The target is an acyl carrier protein from Eubacteriales, or possibly one domain of it, and the binder is an 80-residue minibinder. Every structure and outcome here is computed, and none rests on a binding measurement.

Target sequence: MKEKILRLIEEILQVPEGRVTENTLMEELEEWDSVAQVMIIGELESRLGVRVDLEAAMEMRGAGDVLAAAGVSL

Starting design: MSKREIEEFAADAIDRVENGEDVERVYETISRYLERAGIPVTPRLRSAIFLIFRLAGDDPRRAKELLALLLEFLLLPFFQ

Modelled complex:
């Protein structure tokens, strides 16, 4: 699950495989803007069946928060 | 424009998709709305909108929430 989510984020951001780890912050990647954030949430829900609390989505700071919202232990 | 107005607009757009309206027409309504507000609709933004339209087939209430969130991010100063 963790690897699937990290690869999904990379796919949406169009960054190289391996660029996003559980410690990667949104501020480190200009590609990770508001549009990308909504796409990541939408794809998590449609492809992986994960429901993300939208207030949590508004306050995410990076991949660790995405993983936590999906119920993945760090 | 207000958060409530954005939410009503998003709900109406998803209702149209649910009712079988041509998704291209619904997209054009959203695109005009954003462009009038000074937000250019890039290919990436278009992709996000159509992703949300696909979700409407499975969970229309959730699609409304996601479209409202997207538009709020783009239109409300607090998120800019």
């Amino acid at each position: 699950m963790k690897e699937k989510i990290l690869r999904l984020i990379e796919e949406i951001l169009q960054v190289p495989e391996g660029r996003v780890t559980e410690n990667t912050l949104m501020e480190e990647l200009e590609e990770w803007d508001s549009v990308a954030q909504v796409m990541i949430i939408g794809e998590l829900e449609s492809r992986l069946g994960v429901r993300v609390d939208l207030e949590a989505a508004m306050e995410m700071r990076g991949a660790g928060d995405v993983l936590a919202a999906a119920g993945v232990s760090l | 424009m207000s958060k409530r107005e954005i939410e009503e607009f998003a709900a109406d757009a998803i209702d149209r998709v649910e009712n079988g309206e041509d998704v291209e027409r619904v997209y054009e309504t959203i695109s005009r709305y954003l462009e009038r507000a000074g937000i250019p609709v890039t290919p990436r933004l278009r992709s996000a909108i159509f992703l949300i339209f696909r979700l409407a087939g499975d969970d229309p209430r959730r699609a409304k929430e996601l479209l409202a969130l997207l538009l709020e991010f783009l239109l409300l100063p607090f998120f800019q």

The starting design meets the target mainly through its third and fourth helices. From helix 3, Ala48, Leu51 and Leu55 lie along a target helix, covering Met39, Gly42, Glu43 and Ser46. From helix 4, Leu69, Leu70 and Phe73 settle over the target's Ser34, Val35, Val38 and Met58, with the binder's Phe79 also reaching Met58 from a loop. The binder's Asp59 and Arg62 form salt bridges with the target's Arg51 and Glu45, respectively.

What happens when R44K exchanges one positive side chain for another in binder helix 3? The substitution is predicted to stabilize the complex, and this design becomes the current lead. Arg44 only grazes the target. Lys44 forms a salt bridge with the target's Asp33, hydrogen-bonds to the backbone of Glu31 and rests against Val35 and Ala36, while the binder's Leu45 gains contact with Val35. The compact amino group probably fits this acidic loop better than arginine's broad guanidinium.

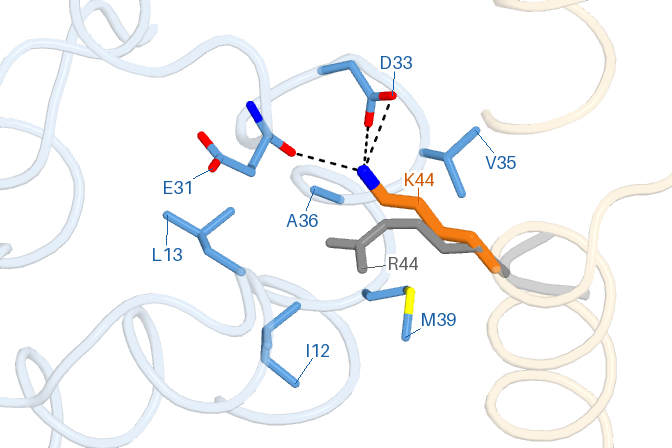
R44K near the target's Glu31, Asp33, Val35 and Ala36, with the old side chain in gray, the new one in orange and target residues in blue. These views use one predicted model apiece and draw its polar contacts as dashes; some don't hold up in repeat predictions, and the text doesn't count them.

How does L51Q, a polar substitution further along helix 3, compare? It scores below the current lead. Leu51 lies against the target's Met39, Gly42 and Glu43, and glutamine trades that packing for a hydrogen bond to Glu43. A bond that water could equally supply seems poor payment for lost nonpolar contact.

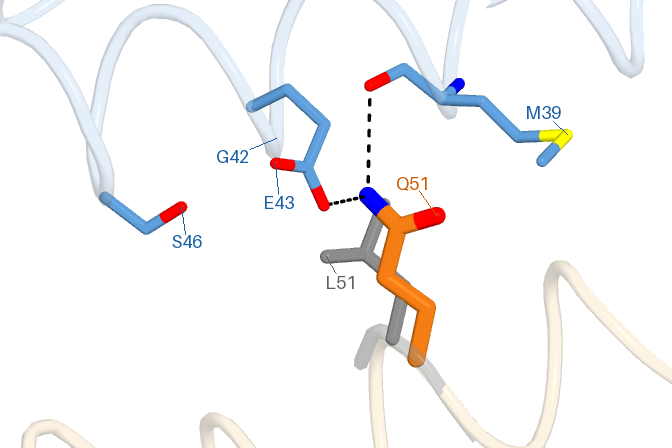
L51Q beside the target's Met39, Gly42, Glu43 and Ser46.

What does L69N do in helix 4? It is predicted to be strongly deleterious. Leu69 spans the target's Val38 and Met58, both hydrophobic. The asparagine variant cannot be placed reliably on the target, so its contacts are unknown, but a short polar amide would plausibly suit these neighbors badly.

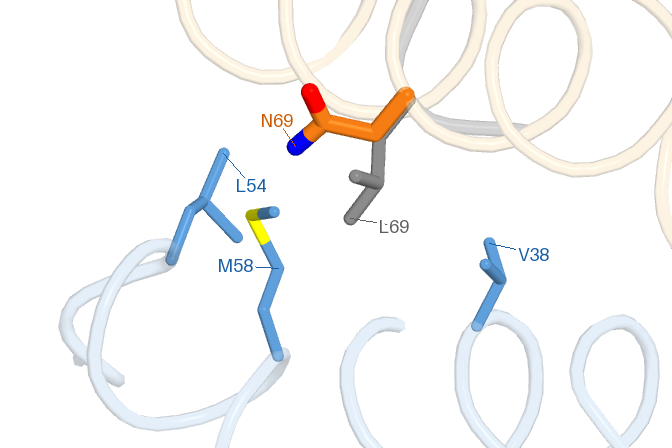
L69N, with the variant laid onto the earlier design's pose, near the target's Val38, Leu54 and Met58.

And if K44H puts a ring at position 44? The predicted effect is negative. Histidine keeps lysine's contact with the target's Val35 and Ala36 but loses both the Asp33 salt bridge and the hydrogen bond to Glu31. Shorter and mostly uncharged, it suggests that the polar interactions account for much of lysine's value.

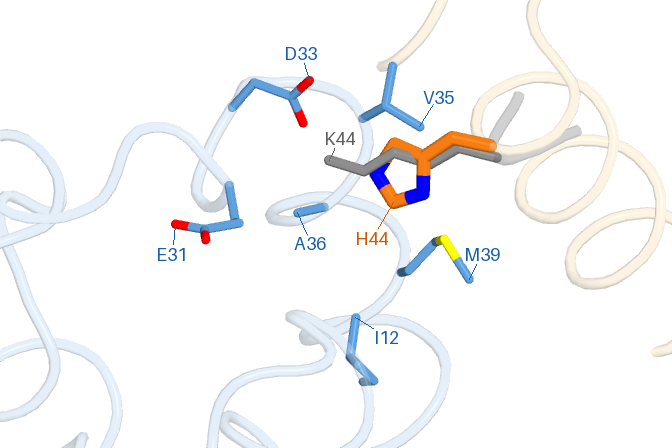
K44H among the target's Glu31, Asp33, Val35 and Ala36.

What follows from reversing a charge in helix 4 with R62D? The reversal is predicted to destabilize the complex severely. Arg62 pairs with the target's Glu45, hydrogen-bonds to the Val52 backbone and leans on Leu54 and Arg51, despite sharing the latter's charge. Asp62 pairs with Arg51 instead, and the binder's Leu66 gains contact with Val38. However, aspartate brings a like charge close to Glu45 and gives up arginine's hydrogen bond and packing, which together probably outweigh the gains.

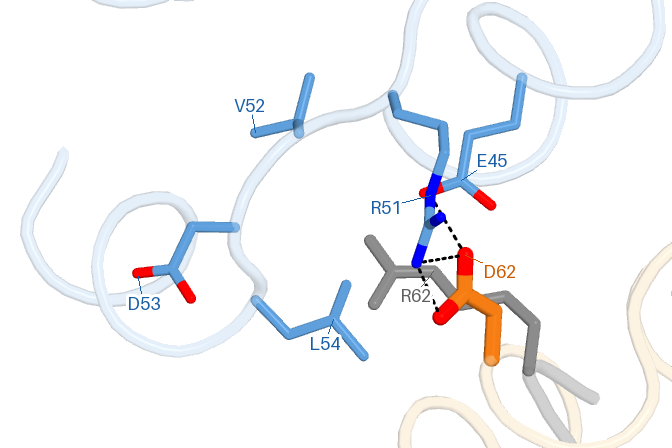
R62D with the target's Glu45, Arg51, Val52 and Leu54.

How does a small, uncharged residue fare there, in R62T? This design scores below the current lead, though less far than the aspartate variant. Thr62 merely rests against the target's Glu45. Arginine's salt bridge and backbone hydrogen bond are gone, and the binder's Leu45 loses touch with Val35. Removing the like charge next to Arg51 apparently cannot make up for those losses.

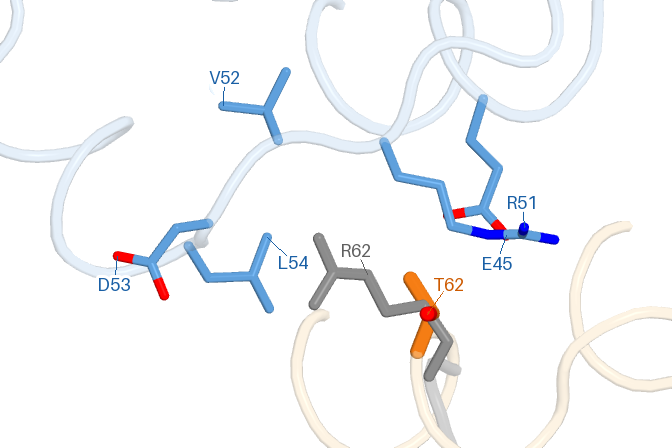
R62T with the target's Glu45, Arg51, Val52 and Leu54.

What about F79W, which enlarges an aromatic ring in the binder's terminal loop? It is predicted to be neutral, so Phe79 stays. Both rings lie against the target's Met58, and the larger one finds no additional partner.

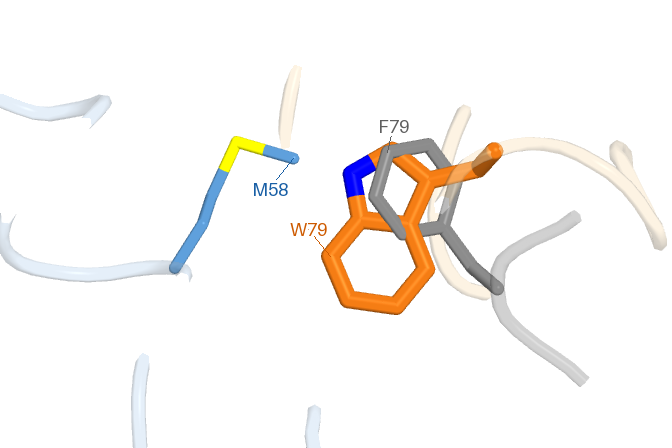
F79W beside the target's Met58, with the old binder laid onto the new pose.

What does the next round find when E65Y introduces an aromatic ring into helix 4? The predicted effect is strongly negative. Glu65 rests against the target's Leu54, while the tyrosine variant yields no dependable model of the complex. The ring may be too bulky here, but the contacts cannot establish the cause.

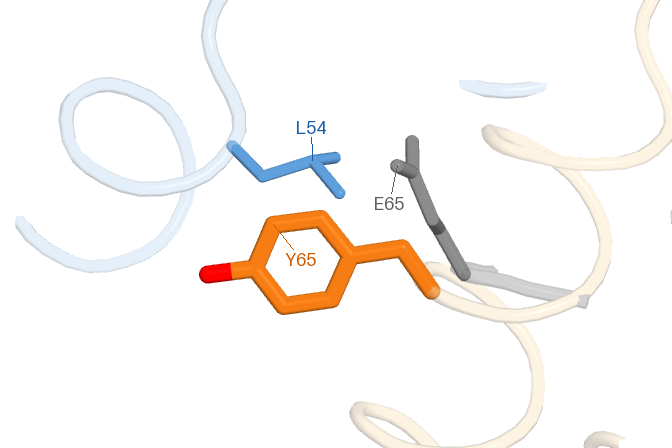
E65Y next to the target's Leu54.

Where does L69H leave the design? It lands far below the current lead in the predictions. Histidine still meets the target's Met58, but exchanges leucine's contact with Val38 for one with Leu54. As with asparagine, a polar group on this hydrophobic patch is a likely liability.

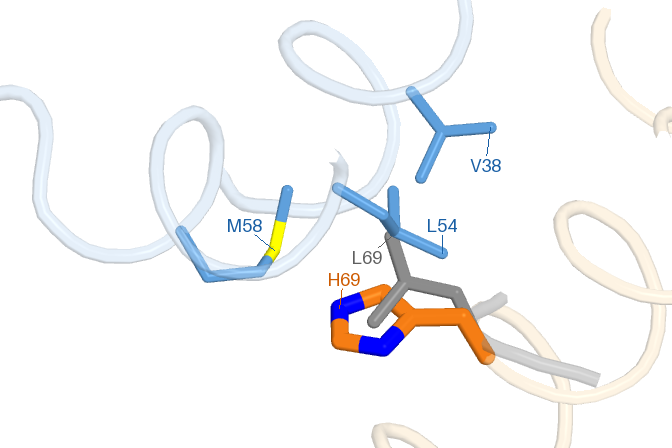
L69H facing the target's Val38, Leu54 and Met58.

And the larger ring of L69Y? It is predicted to be deleterious, though less so than asparagine or histidine. Tyr69 also lies on the target's Leu54 and Met58 and leaves Val38, and the binder's Phe73 loses Val38 too. Tyrosine's greater nonpolar surface may soften the cost, but leucine's shape seems better suited to spanning Val38 and Met58.

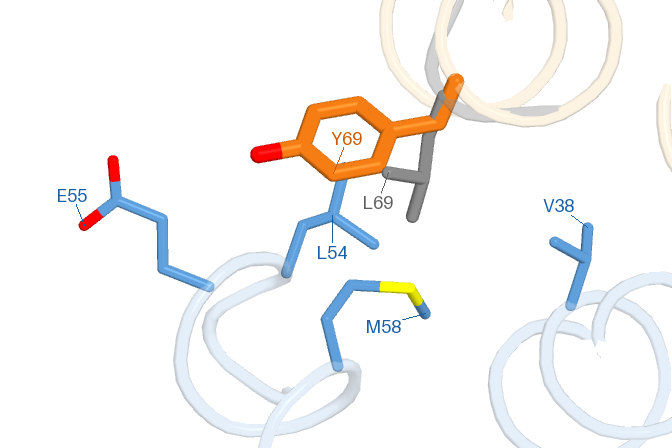
L69Y near the target's Val38, Leu54, Glu55 and Met58.

What comes of L55I, which moves a side-chain branch in helix 3? It is predicted to be beneficial, and Ile55 joins Lys44 in the current lead. In the previous lead, Leu55 touches the target's Gly42 and Ser46, whereas isoleucine keeps only Gly42. The contacts do not explain the gain, although isoleucine may sit more snugly where glycine leaves the target helix exposed.

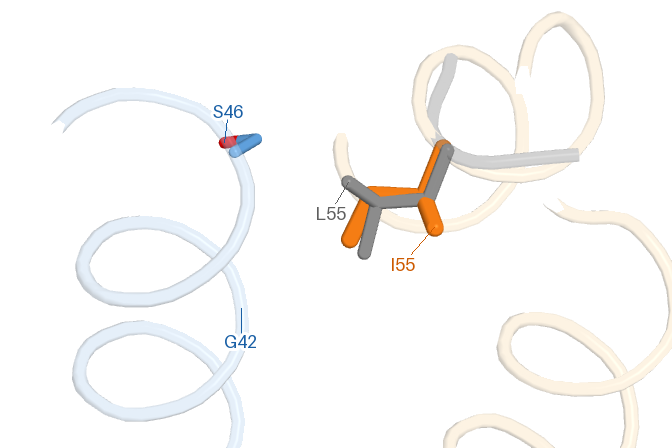
L55I over the target's Gly42 and Ser46.

How does the charge reversal E72R in helix 4 turn out? It is predicted to destabilize the complex. Glu72 has no lasting contact with the target, while Arg72 reaches the target's Met58 and the binder's Glu65 picks up contact with Leu54. Those additions leave the decline unexplained, and show that touching more of the target need not improve a design.

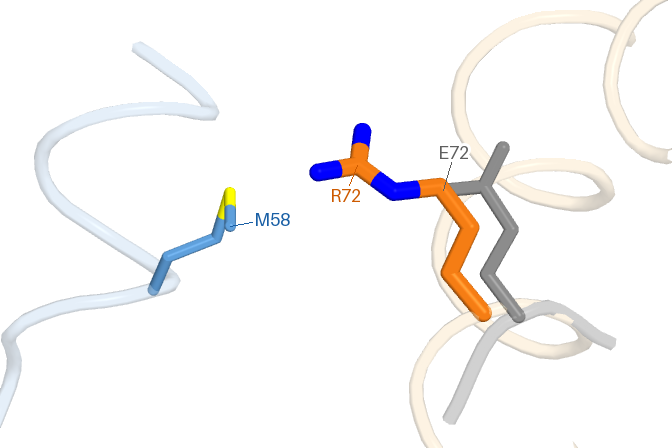
E72R beside the target's Met58.

What if L66S shrinks a side chain in the same helix? The predicted effect is large and negative. Leu66 only brushes the target's Val38, Ile41, Gly42, Glu45 and Leu54, and with serine no trustworthy pose emerges. Leucine may fill the space among these residues or support the binder's own fold, either of which would be hard for a small polar residue to do.

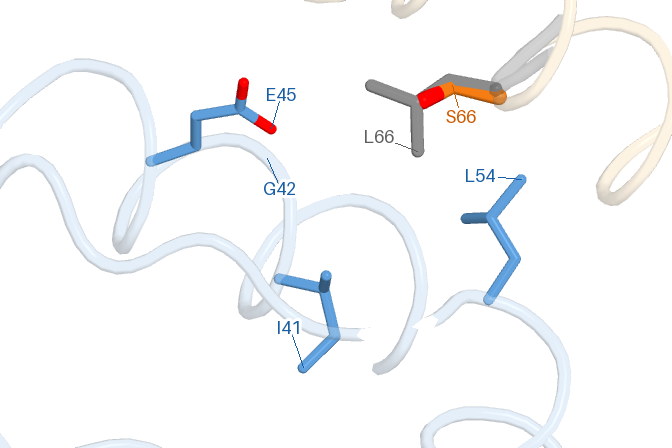
L66S near the target's Ile41, Gly42, Glu45 and Leu54.

What is the effect of L74M, also in helix 4? The design scores about level with the current lead, which keeps Leu74. Leucine and methionine each make only glancing contact with the target's Val35, so this peripheral position seems to accept either hydrophobic chain.

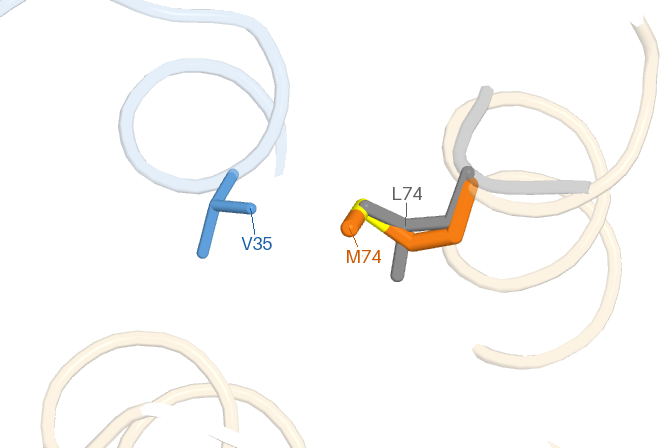
L74M next to the target's Val35.

How does a positive charge do at position 51, with L51K? It is predicted to be highly deleterious. Lysine keeps leucine's contact with the target's Met39 but not with Gly42 or Glu43, and forms no salt bridge with that nearby glutamate. The binder's Arg54 loses its own bridge to Glu43 and Ile55 leaves Gly42, though Glu65 gains contact with Leu54. Together with the glutamine result, this points to a need for nonpolar packing here.

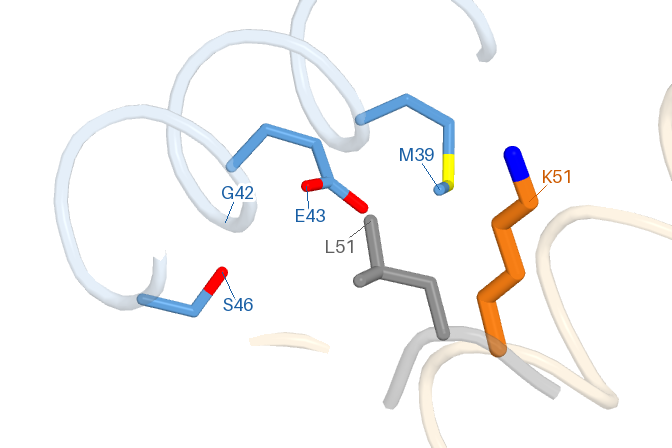
L51K beside the target's Met39, Gly42, Glu43 and Ser46.

What does adding a single hydroxyl with A48S do in helix 3? The variant scores below the current lead. Alanine and serine both sit against the target's Met39, so the contacts alone give no reason. Serine may pay for placing a polar group against methionine, and it also favors helices less than alanine does.

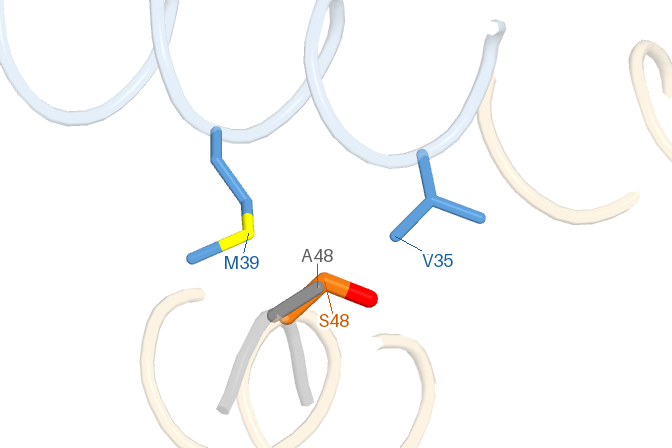
A48S near the target's Val35 and Met39.

What happens when F78E replaces a ring with an acid in the terminal loop? It is predicted to stabilize the complex, and Glu78 enters the current lead alongside Lys44 and Ile55. Neither residue at position 78 holds a steady contact with the target, so the interface offers no direct explanation. Glutamate may simply suit a loop facing water better than phenylalanine does.

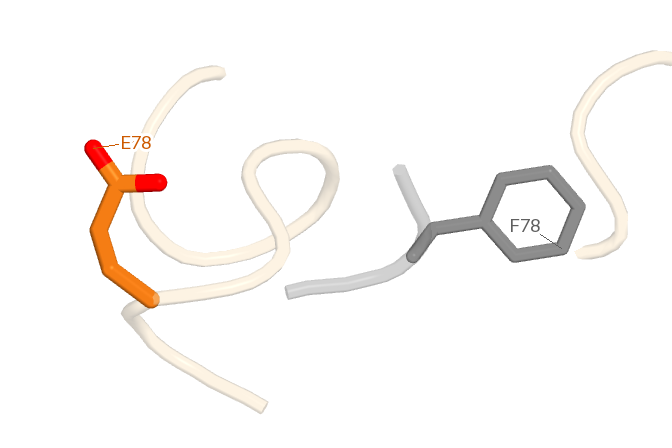
F78E, with the old binder laid onto the new pose and no target residue close enough to be drawn.

How does R62Q, with its uncharged amide, perform? The predicted effect is negative. Gln62 touches and hydrogen-bonds to the target's Glu45, but lacks arginine's salt bridge, its bond to the Val52 backbone and its packing on Arg51 and Leu54. The binder's Leu66 gains contact with Val38 and Ile41, while its Arg61 comes close to the like-charged Arg51. As with aspartate and threonine, arginine's combination of reach and positive charge is probably what is missing.

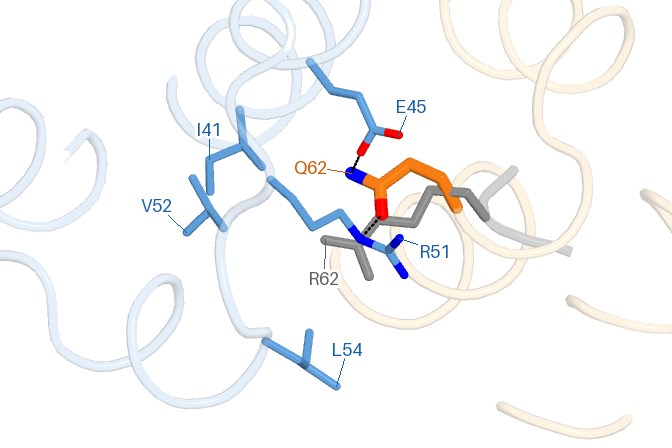
R62Q among the target's Ile41, Glu45, Arg51, Val52 and Leu54.

What does reversing the charge at position 44 with K44E bring? It is predicted to be deleterious. Glu44 just skims the target's Val35, losing lysine's links to Glu31 and Asp33 and its packing on Ala36. A carboxylate cannot donate the backbone hydrogen bond and is likely repelled by this acidic loop.

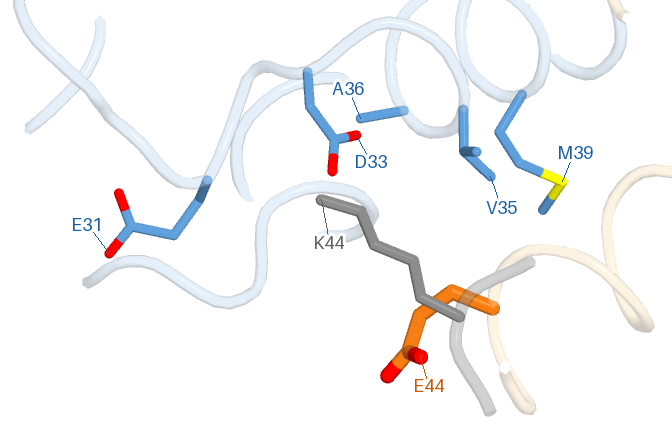
K44E near the target's Glu31, Asp33, Val35, Ala36 and Met39.

The best design overall is therefore R44K/L55I/F78E. It scores far above the starting design in the predictions, and its interface is modelled with confidence.

Final design: MSKREIEEFAADAIDRVENGEDVERVYETISRYLERAGIPVTPKLRSAIFLIFRIAGDDPRRAKELLALLLEFLLLPEFQ

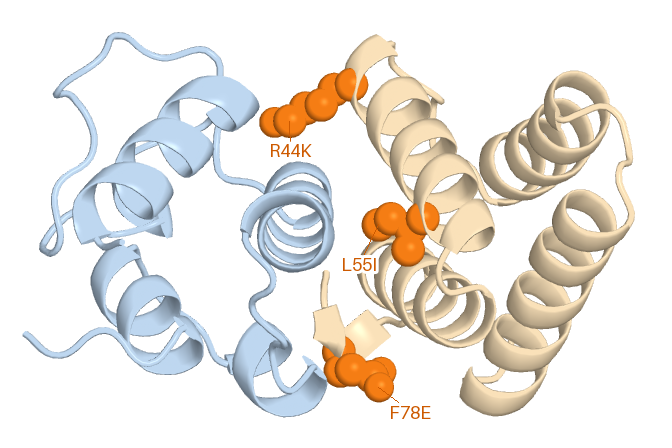
The whole final complex, with the target in pale blue, the binder in pale orange and the side chains that differ from the start as orange spheres.

What, then, does this target want from a binder? The predictions favor a nonpolar center. On binder helix 3, that means small Ala48 against the target's Met39, Leu51 across Met39 and Glu43, and Ile55 over Gly42. On helix 4, it means Leu69 spanning the target's Val38 and Met58, with Leu66 retained despite its light contacts. The binder's Leu45, Leu70 and Phe73 extend this surface over Val35 and Val38, though they were never varied.

Around that center, the predictions favor long, positive side chains at two sites: Lys44 for the target's Asp33 and Glu31 backbone, and Arg62 for Glu45 and the Val52 backbone. The binder's Arg54 and Asp59, also untested, add salt bridges to Glu43 and Arg51. Toward the edges, position 74 accepts leucine or methionine, position 79 accepts phenylalanine or tryptophan, and glutamate is preferred to phenylalanine at 78.

The predictions argue against polar substitutions at binder positions 48, 51, 66 and 69, against giving up the positive charge at 44 or 62, and against tyrosine at 65 or arginine at 72. A new hydrogen bond or salt bridge is not expected to help here if it costs the packing already in place.